# Side-chain replacements in a minibinder against a DUF1801 protein

The target is a bacterial DUF1801 domain-containing protein.

Target sequence: MASSKASTVAAYLDELPPDRRKAISSVRSLVRKHIPKGYSEGMGWGMITWHIPLSDYPDTYNGQPLCYVALAAQKNYCSLYLMGVYGDPAREKVLKDGFTNAGKKLDMGKSCVHFKSADDLPLDVIGDVIAGMPPEKLIAAIERAHGKKRSARKRVS

Starting binder sequence: MTKLERKKELLEKKKILMDEMNKIMKEAKKKDKNTSQEYFEKYFDLFYEVFKLLSKIEKIEEEEQ

Folding the sequences together gives this model.
């Protein structure tokens, strides 16, 4: 699926074929159930996103709200993106063990997990992983990546 | 290779990736594509690599002399 122009999650879901809509809606419900306080759901980047509003964290490196979770229907699969989870050995291990213990195959790119239905995912483990990154932890991880430099500080306009 | 030399090598790789991330975001903004999924994925993939490098650097720091 190409990048969507939908401005609401409801409009985005209406664009999807029934099987993709079901898969995305199921995982959206999982994310909504487990995501820590301080994240807002919306449309961004042509996807459903959960992000820290600019009003709460304006000093972002790309001028967009800092995105924690993103969820999208693609041409042949769906993608679930988790910033700061993929690439962290401890959190990545929890995720990989969750797939193994559930007897499910992990189909993963660098920055996202691929799935065709919610049944492809160890939902309980993914929920726990999502719950484990409150906004302050995500901010700390991003700032560590940038070296905690004050030059990343936003200029007042 | 010494721990110091290895750490310096990892930090240089990290700097290269961070510079590429900034370049990608500037390019996306110039082309009015800063909301496109293509640029989001490029950005996320680079952060994945940066987080892997940070993990390796942290391990070296835990083994401090």
């Amino acid at each position: 699926m190409a990048s969507s122009k939908a401005s609401t999650v409801a409009a985005y879901l209406d664009e999807l074929p029934p099987d993709r809509r079901k898969a995305i809606s199921s995982v959206r419900s999982l994310v909504r159930k487990h995501i820590p306080k301080g994240y807002s759901e919306g449309m961004g980047w042509g996807m459903i996103t959960w992000h820290i509003p600019l009003s709460d964290y304006p000093d972002t490196y790309n001028g967009q709200p800092l995105c924690y979770v993103a969820l999208a229907a693609q041409k042949n699969y769906c993608s679930l993106y988790l910033m700061g989870v993929y690439g962290d050995p401890a959190r990545e291990k929890v995720l990989k063990d969750g797939f193994t213990n559930a007897g499910k195959k992990l189909d993963m790119g660098k920055s996202c997990v691929h799935f065709k239905s919610a049944d492809d995912l160890p939902l309980d483990v993914i929920g726990d992983v999502i719950a484990g990154m409150p906004p302050e932890k995500l901010i700390a991880a991003i700032e560590r990546a940038h070296g905690k430099k004050r030059s990343a500080r936003k200029r007042v306009s | 290779m010494t721990k110091l030399e290895r750490k310096k090598e990892l930090l240089e790789k990290k700097k290269i990736l961070m510079d590429e991330m900034n370049k990608i975001m500037k390019e996306a903004k110039k082309k009015d594509k800063n909301t496109s999924q293509e640029y989001f994925e490029k950005y996320f993939d680079l952060f994945y690599e940066v987080f892997k490098l940070l993990s390796k650097i942290e391990k070296i720091e835990e083994e401090e002399q």

All structures here are computer models, and every binding outcome is predicted from them rather than measured.

## Design 1: Q37M, D45L, L54A

True or false: with Q37M, D45L and L54A, the binder holds the target less tightly than the starting design, the initial baseline.

Prediction: True, it binds less tightly.

In the binder's second helix, Met37 still touches target Met47 but lacks glutamine's hydrogen bond to Gln74. Leu45 likewise forfeits a hydrogen bond to target Ser111, and the short Ala54 no longer reaches target Arg144. Any of these losses could contribute.

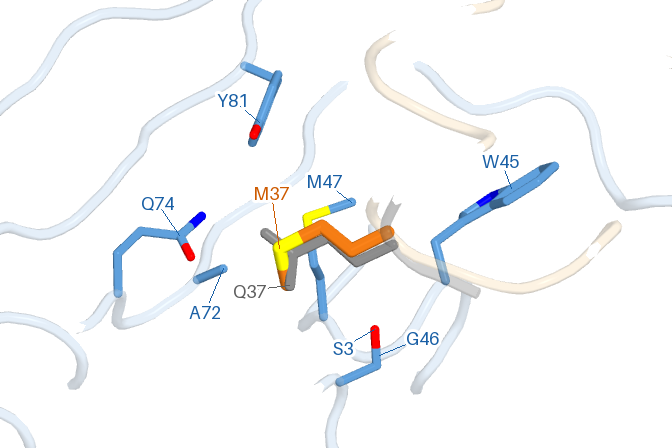
Q37M near target Met47 and Gln74, with the old side chain gray, the new one orange and target residues blue. Only one of the repeated predictions is pictured each time, with dashes for its possible hydrogen bonds; the description keeps to bonds found in a majority of the models.

## Design 2: S36A, F44M, F47M

Quick check on S36A, F44M and F47M: gain, loss or wash?

Prediction: Gain.

Binder Ala36 settles against target Trp45, which serine only grazed. Met44 keeps target Tyr81 and Met83 while trading Ser111 for Tyr86. Binder Met47 retains only Ile142 of its former target partners. Flexible methionines may fit this hydrophobic surface better than rigid rings, though no replacement is tested alone. All three enter the baseline.

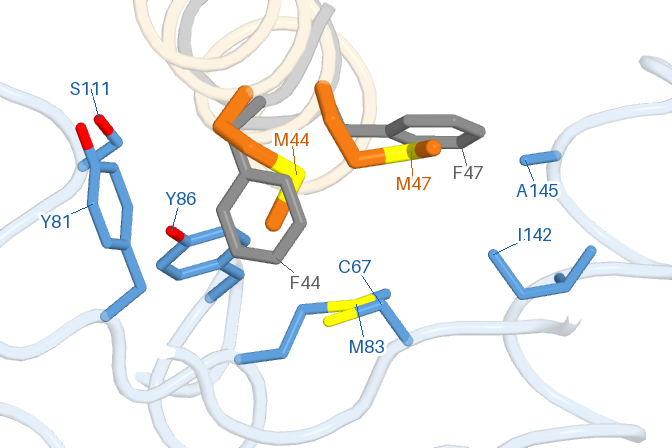
F44M and F47M beside target Tyr81, Met83, Tyr86 and Ile142.

## Design 3: A36D, M44F, F51Y

What happens to binding if A36D, M44F and F51Y are introduced?

Prediction: Binding decreases sharply.

Binder Asp36 slips off target Trp45, and the restored Phe44 misses target Tyr81 and Tyr86. Further along the second helix, Tyr51 loses target Met83, Tyr86, Ile142 and Ala145, keeping Ala141 and adding Gly87. Its hydroxyl may be unwelcome in this largely nonpolar patch.

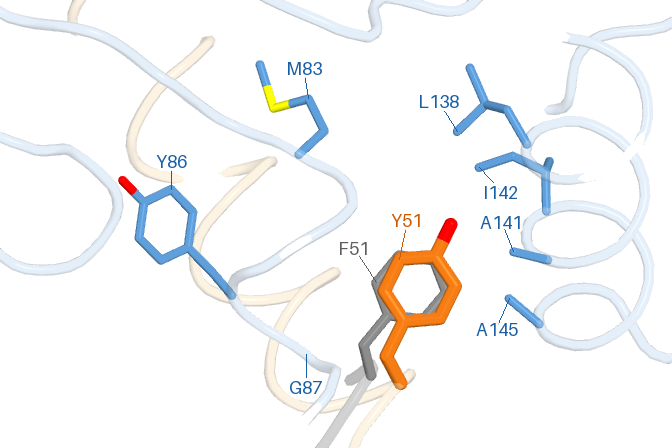
F51Y among target Met83, Tyr86, Gly87, Ala141 and Ile142.

## Design 4: M18F, M25S, K33G

True or false: the M18F, M25S, K33G variant binds less tightly than the baseline.

Prediction: False; it binds more tightly.

In the binder's first helix, Phe18 keeps target Ala145 and His146 and also reaches Tyr61. Ser25 stays against target Trp45 and now hydrogen-bonds to Asn62. In the binder's loop, Gly33 forms a backbone hydrogen bond with target Ser4, perhaps helped by glycine's flexibility. The three are carried forward together.

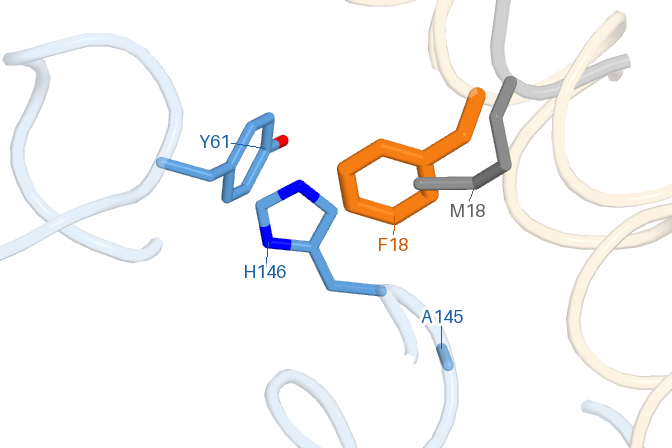
M18F beside target Tyr61, Ala145 and His146.

## Design 5: M21L, K29D, Q37L

Do M21L, K29D and Q37L amount to a gain, a loss or a wash?

Prediction: Loss.

Binder Leu37 keeps the backbone hydrogen bond to target Trp45, but its hydrocarbon side chain cannot reproduce glutamine's bond to the Gly46 backbone, a plausible cost. Binder Asp29 hydrogen-bonds to target Gln64, where lysine simply rested. Position 21 goes from brushing target Tyr61 to no lasting contact.

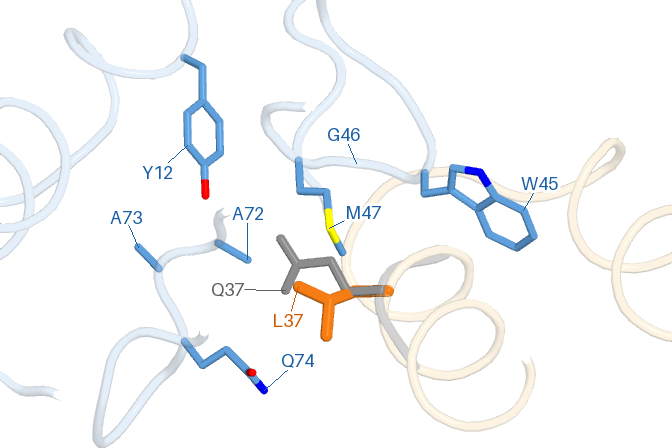
Q37L near target Trp45, Gly46, Met47 and Gln74.

## Design 6: A36G, M44E, E49R

Suppose the binder takes A36G, M44E and E49R. How does binding respond?

Prediction: Binding decreases steeply.

Without its methyl group, binder position 36 hardly meets target Trp45. Glu44 brings a charge to a hydrophobic site and keeps only target Met83. Arg49 gives up glutamate's salt bridge to target Lys110, whose positive charge it now shares. Each looks chemically unfavorable.

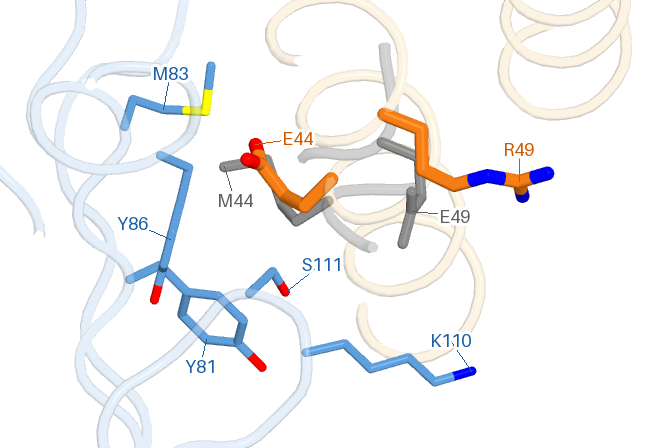
M44E and E49R near target Tyr81, Met83, Tyr86 and Lys110.

## Design 7: Q37E, Y39F, F40M

True or false: Q37E, Y39F and F40M leave binding weaker than the baseline's.

Prediction: True, it is weaker.

Binder Met40 keeps target Trp45 and Met47 but loses Cys67, Ala70 and Tyr81, suggesting that it fills the site less fully than a ring. Binder Glu37 hydrogen-bonds to target Gln74 instead of Gly46. Phe39 gains contact with target Trp45, apparently too little to compensate.

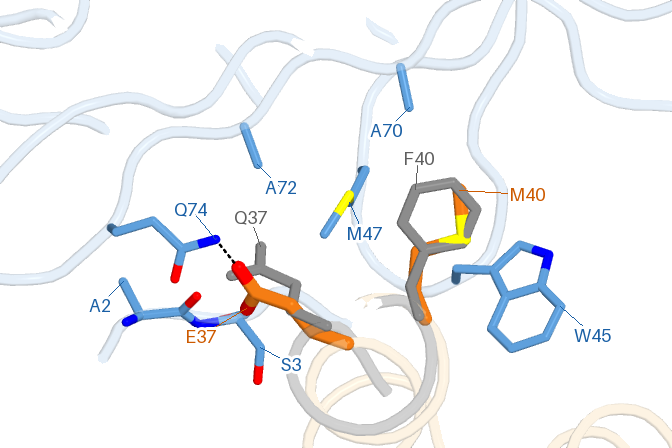
Q37E and F40M near target Trp45, Met47, Ala70 and Gln74.

## Design 8: N22H, F40L, F51E

Gain, loss or wash for N22H, F40L and F51E?

Prediction: A large loss.

Binder Leu40 falls short of target Cys67, Ala70 and Tyr81. Glu51 abandons phenylalanine's whole hydrophobic patch and touches only target Gly84 and Gly87. Binder position 22 is peripheral before and after, so the two missing rings are the likelier cause.

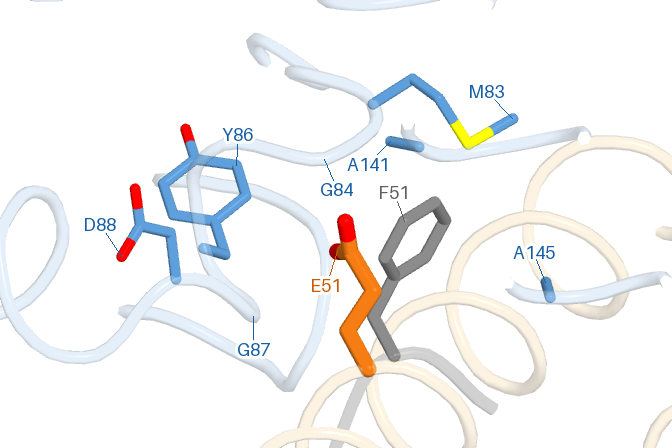
F51E near target Met83, Gly84, Tyr86 and Gly87.

## Design 9: K14P, K52E, E58L

With K14P, K52E and E58L in place, what happens to binding?

Prediction: Binding stays about the same.

Binder Pro14 loses lysine's hydrogen bond to the backbone of target Ala145. Glu52 gains one to target Gly87 but sits near the like-charged Glu92. Leu58 drops the salt bridge to target Arg144, which binder Glu61 picks up. These changes may offset one another, and the baseline stands.

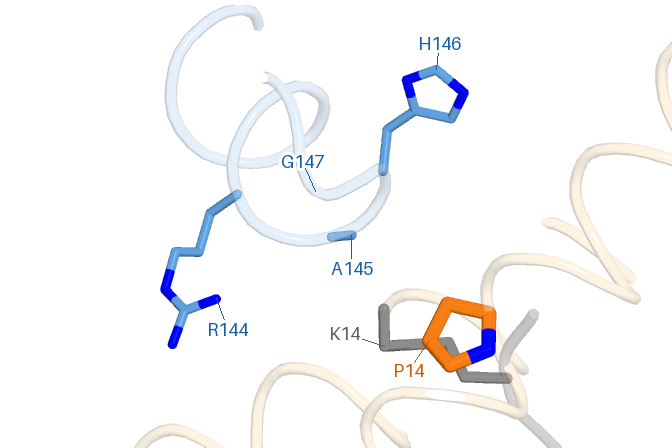
K14P beside target Arg144, Ala145 and His146.

## Design 10: F18W, Y48W, S55N

True or false: F18W, Y48W and S55N loosen the binder's hold.

Prediction: False; binding is roughly equal.

Binder Trp18 meets the same target residues as phenylalanine. Trp48 preserves tyrosine's contacts with target Tyr86 and Lys110 and adds Ser111, while position 55 remains marginal. Both aromatic sites seem to accept a larger ring without profiting from it. None of these replacements is kept.

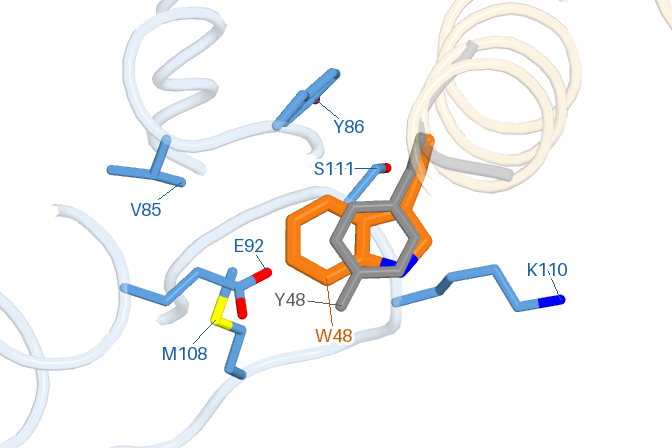
Y48W beside target Tyr86, Lys110 and Ser111.

## Design 11: A28L, K29P, F51Q

Quick check on A28L, K29P and F51Q: gain, loss or wash?

Prediction: Loss, by a wide margin.

Binder Gln51 reaches only target Gly87, so even an uncharged polar side chain vacates phenylalanine's patch. Leu28 still meets target Trp45. Pro29 keeps target Gln64 and adds Asn62, but proline could also strain the binder's first helix.

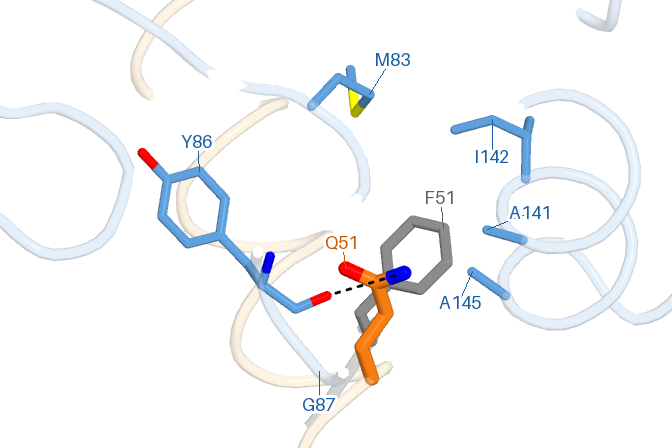
F51Q near target Met83, Tyr86, Gly87 and Ile142.

## Design 12: S25V, G33V, F40I

What do S25V, G33V and F40I do to binding?

Prediction: Binding decreases greatly.

Binder Val25 touches target Asn62 but has no hydroxyl to bond with it. Val33 loses the loop's backbone link to target Ser4. Ile40, like methionine and leucine, holds only target Trp45 and Met47. The damage may come from all three sites.

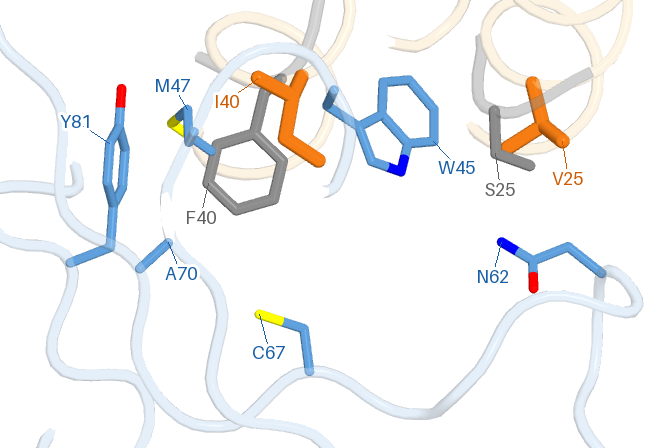
F40I and S25V near target Trp45, Met47, Asn62 and Tyr81.

## Design 13: A28V, Y39F, F40L

True or false: the A28V, Y39F, F40L variant binds less tightly than the baseline.

Prediction: True, much less tightly.

Binder Val28 and Phe39 both lie against target Trp45, although Ser25 loses contact with it. Leu40 again misses target Cys67, Ala70 and Tyr81. That recurring gap suggests hydrophobicity alone is insufficient at position 40, and that the ring's shape matters.

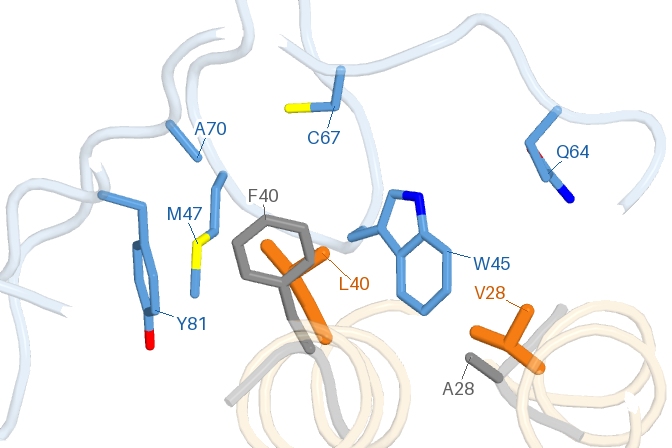
F40L and A28V near target Trp45, Cys67, Ala70 and Tyr81.

## Design 14: M44W, Y48Q, E58D

Are M44W, Y48Q and E58D a gain, a loss or a wash?

Prediction: A heavy loss.

Binder Trp44 loses target Tyr86 but adds Cys67, Tyr68, Leu82 and a hydrogen bond to Ser111. Gln48 trades target Lys110 for Ser111, and Asp58 preserves the salt bridge to target Arg144. These contacts do not readily explain the drop. Tryptophan's bulk may shift the binder, whose Gln37 loses target Gly46, or the ring at 48 may be missed.

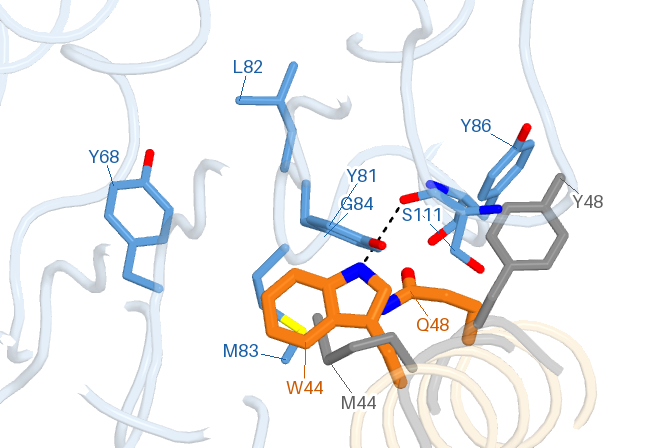
M44W and Y48Q near target Tyr68, Tyr81, Tyr86 and Ser111.

## Design 15: A36S, M44N, Y48W

If A36S, M44N and Y48W go in, where does binding go?

Prediction: It falls substantially.

Binder Ser36 only skims target Trp45. Asn44 hydrogen-bonds to target Tyr86 and Ser111 but loses Tyr81. Trp48 keeps tyrosine's partners and bonds to the backbone of target Lys110. Since Y48W appears tolerated in design 10, the lost nonpolar contacts at 36 and 44 are the stronger suspects.

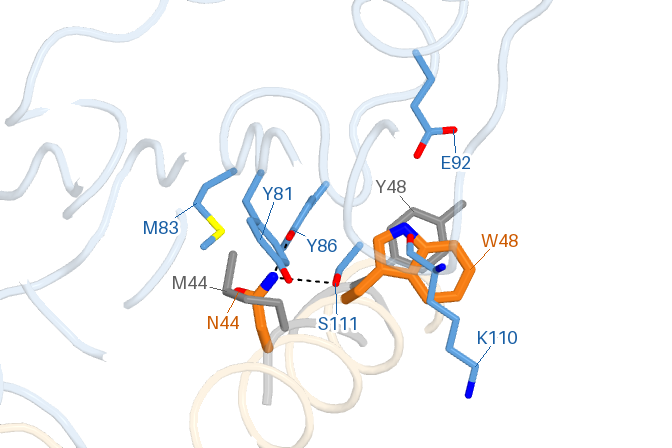
M44N and Y48W beside target Tyr81, Tyr86, Lys110 and Ser111.

## Design 16: F18L, S25G, E58D

True or false: F18L, S25G and E58D weaken binding relative to the baseline.

Prediction: True, binding weakens.

Binder Leu18 keeps target Ala145 and His146 but misses Tyr61, which both aromatic residues reach. Gly25 gives up target Trp45 and Asn62 for a backbone hydrogen bond to Gln64. Asp58 still pairs with target Arg144, so the first-helix replacements probably matter more.

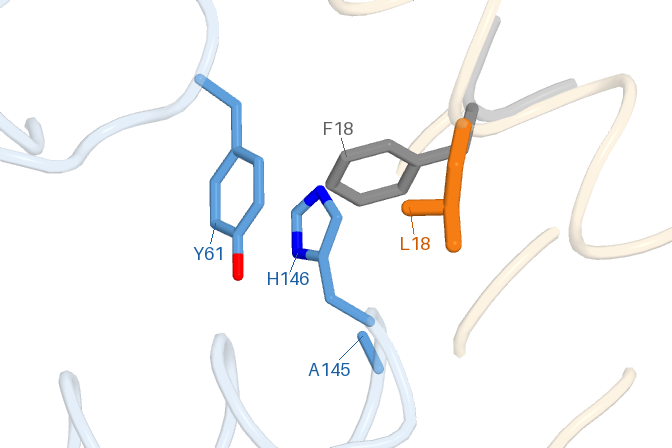
F18L beside target Tyr61, Ala145 and His146.

## What the target wants from a binder

Design 4 is the best overall, carrying M18F, M25S, K33G, S36A, F44M and F47M. It is predicted to bind far better than the start, with a confidently modeled interface.

Final binder sequence: MTKLERKKELLEKKKILFDEMNKISKEAKKKDGNTAQEYFEKYMDLMYEVFKLLSKIEKIEEEEQ

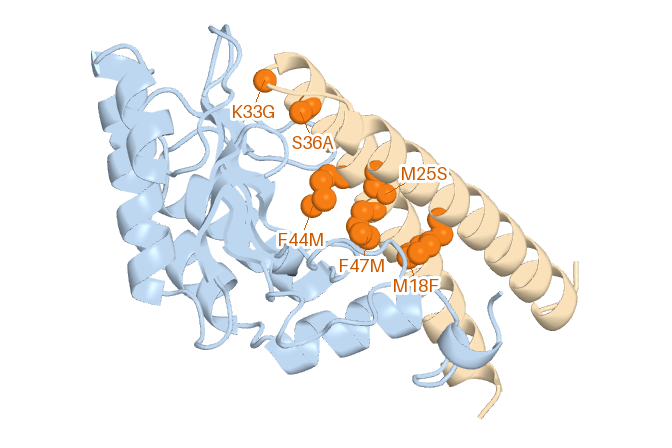
The whole final complex, with the target pale blue, the binder pale orange and side chains that differ from the start as orange spheres.

The predictions favor a hydrophobic core on the binder's second helix, though replacements always come in groups and individual roles are inferred. Phe40 spans target Trp45, Met47, Cys67, Ala70 and Tyr81, while Phe51 covers Met83, Tyr86, Ala141, Ile142 and Ala145. Between them, methionine is favored at binder positions 44 and 47.

Around this core, the models prefer aromatic rings at binder positions 18 and 48, alanine at 36 against target Trp45, and glycine in the loop at 33. The favored polar contacts join binder Ser25 to target Asn62, Gln37 to Gly46, Asp45 to Ser111 and Glu49 to Lys110. Binder positions 14, 52, 55 and 58 appear more forgiving.

The predictions argue against nonaromatic residues at 40, polar groups at 51, rings or polar side chains at 44, and a positive charge facing target Lys110.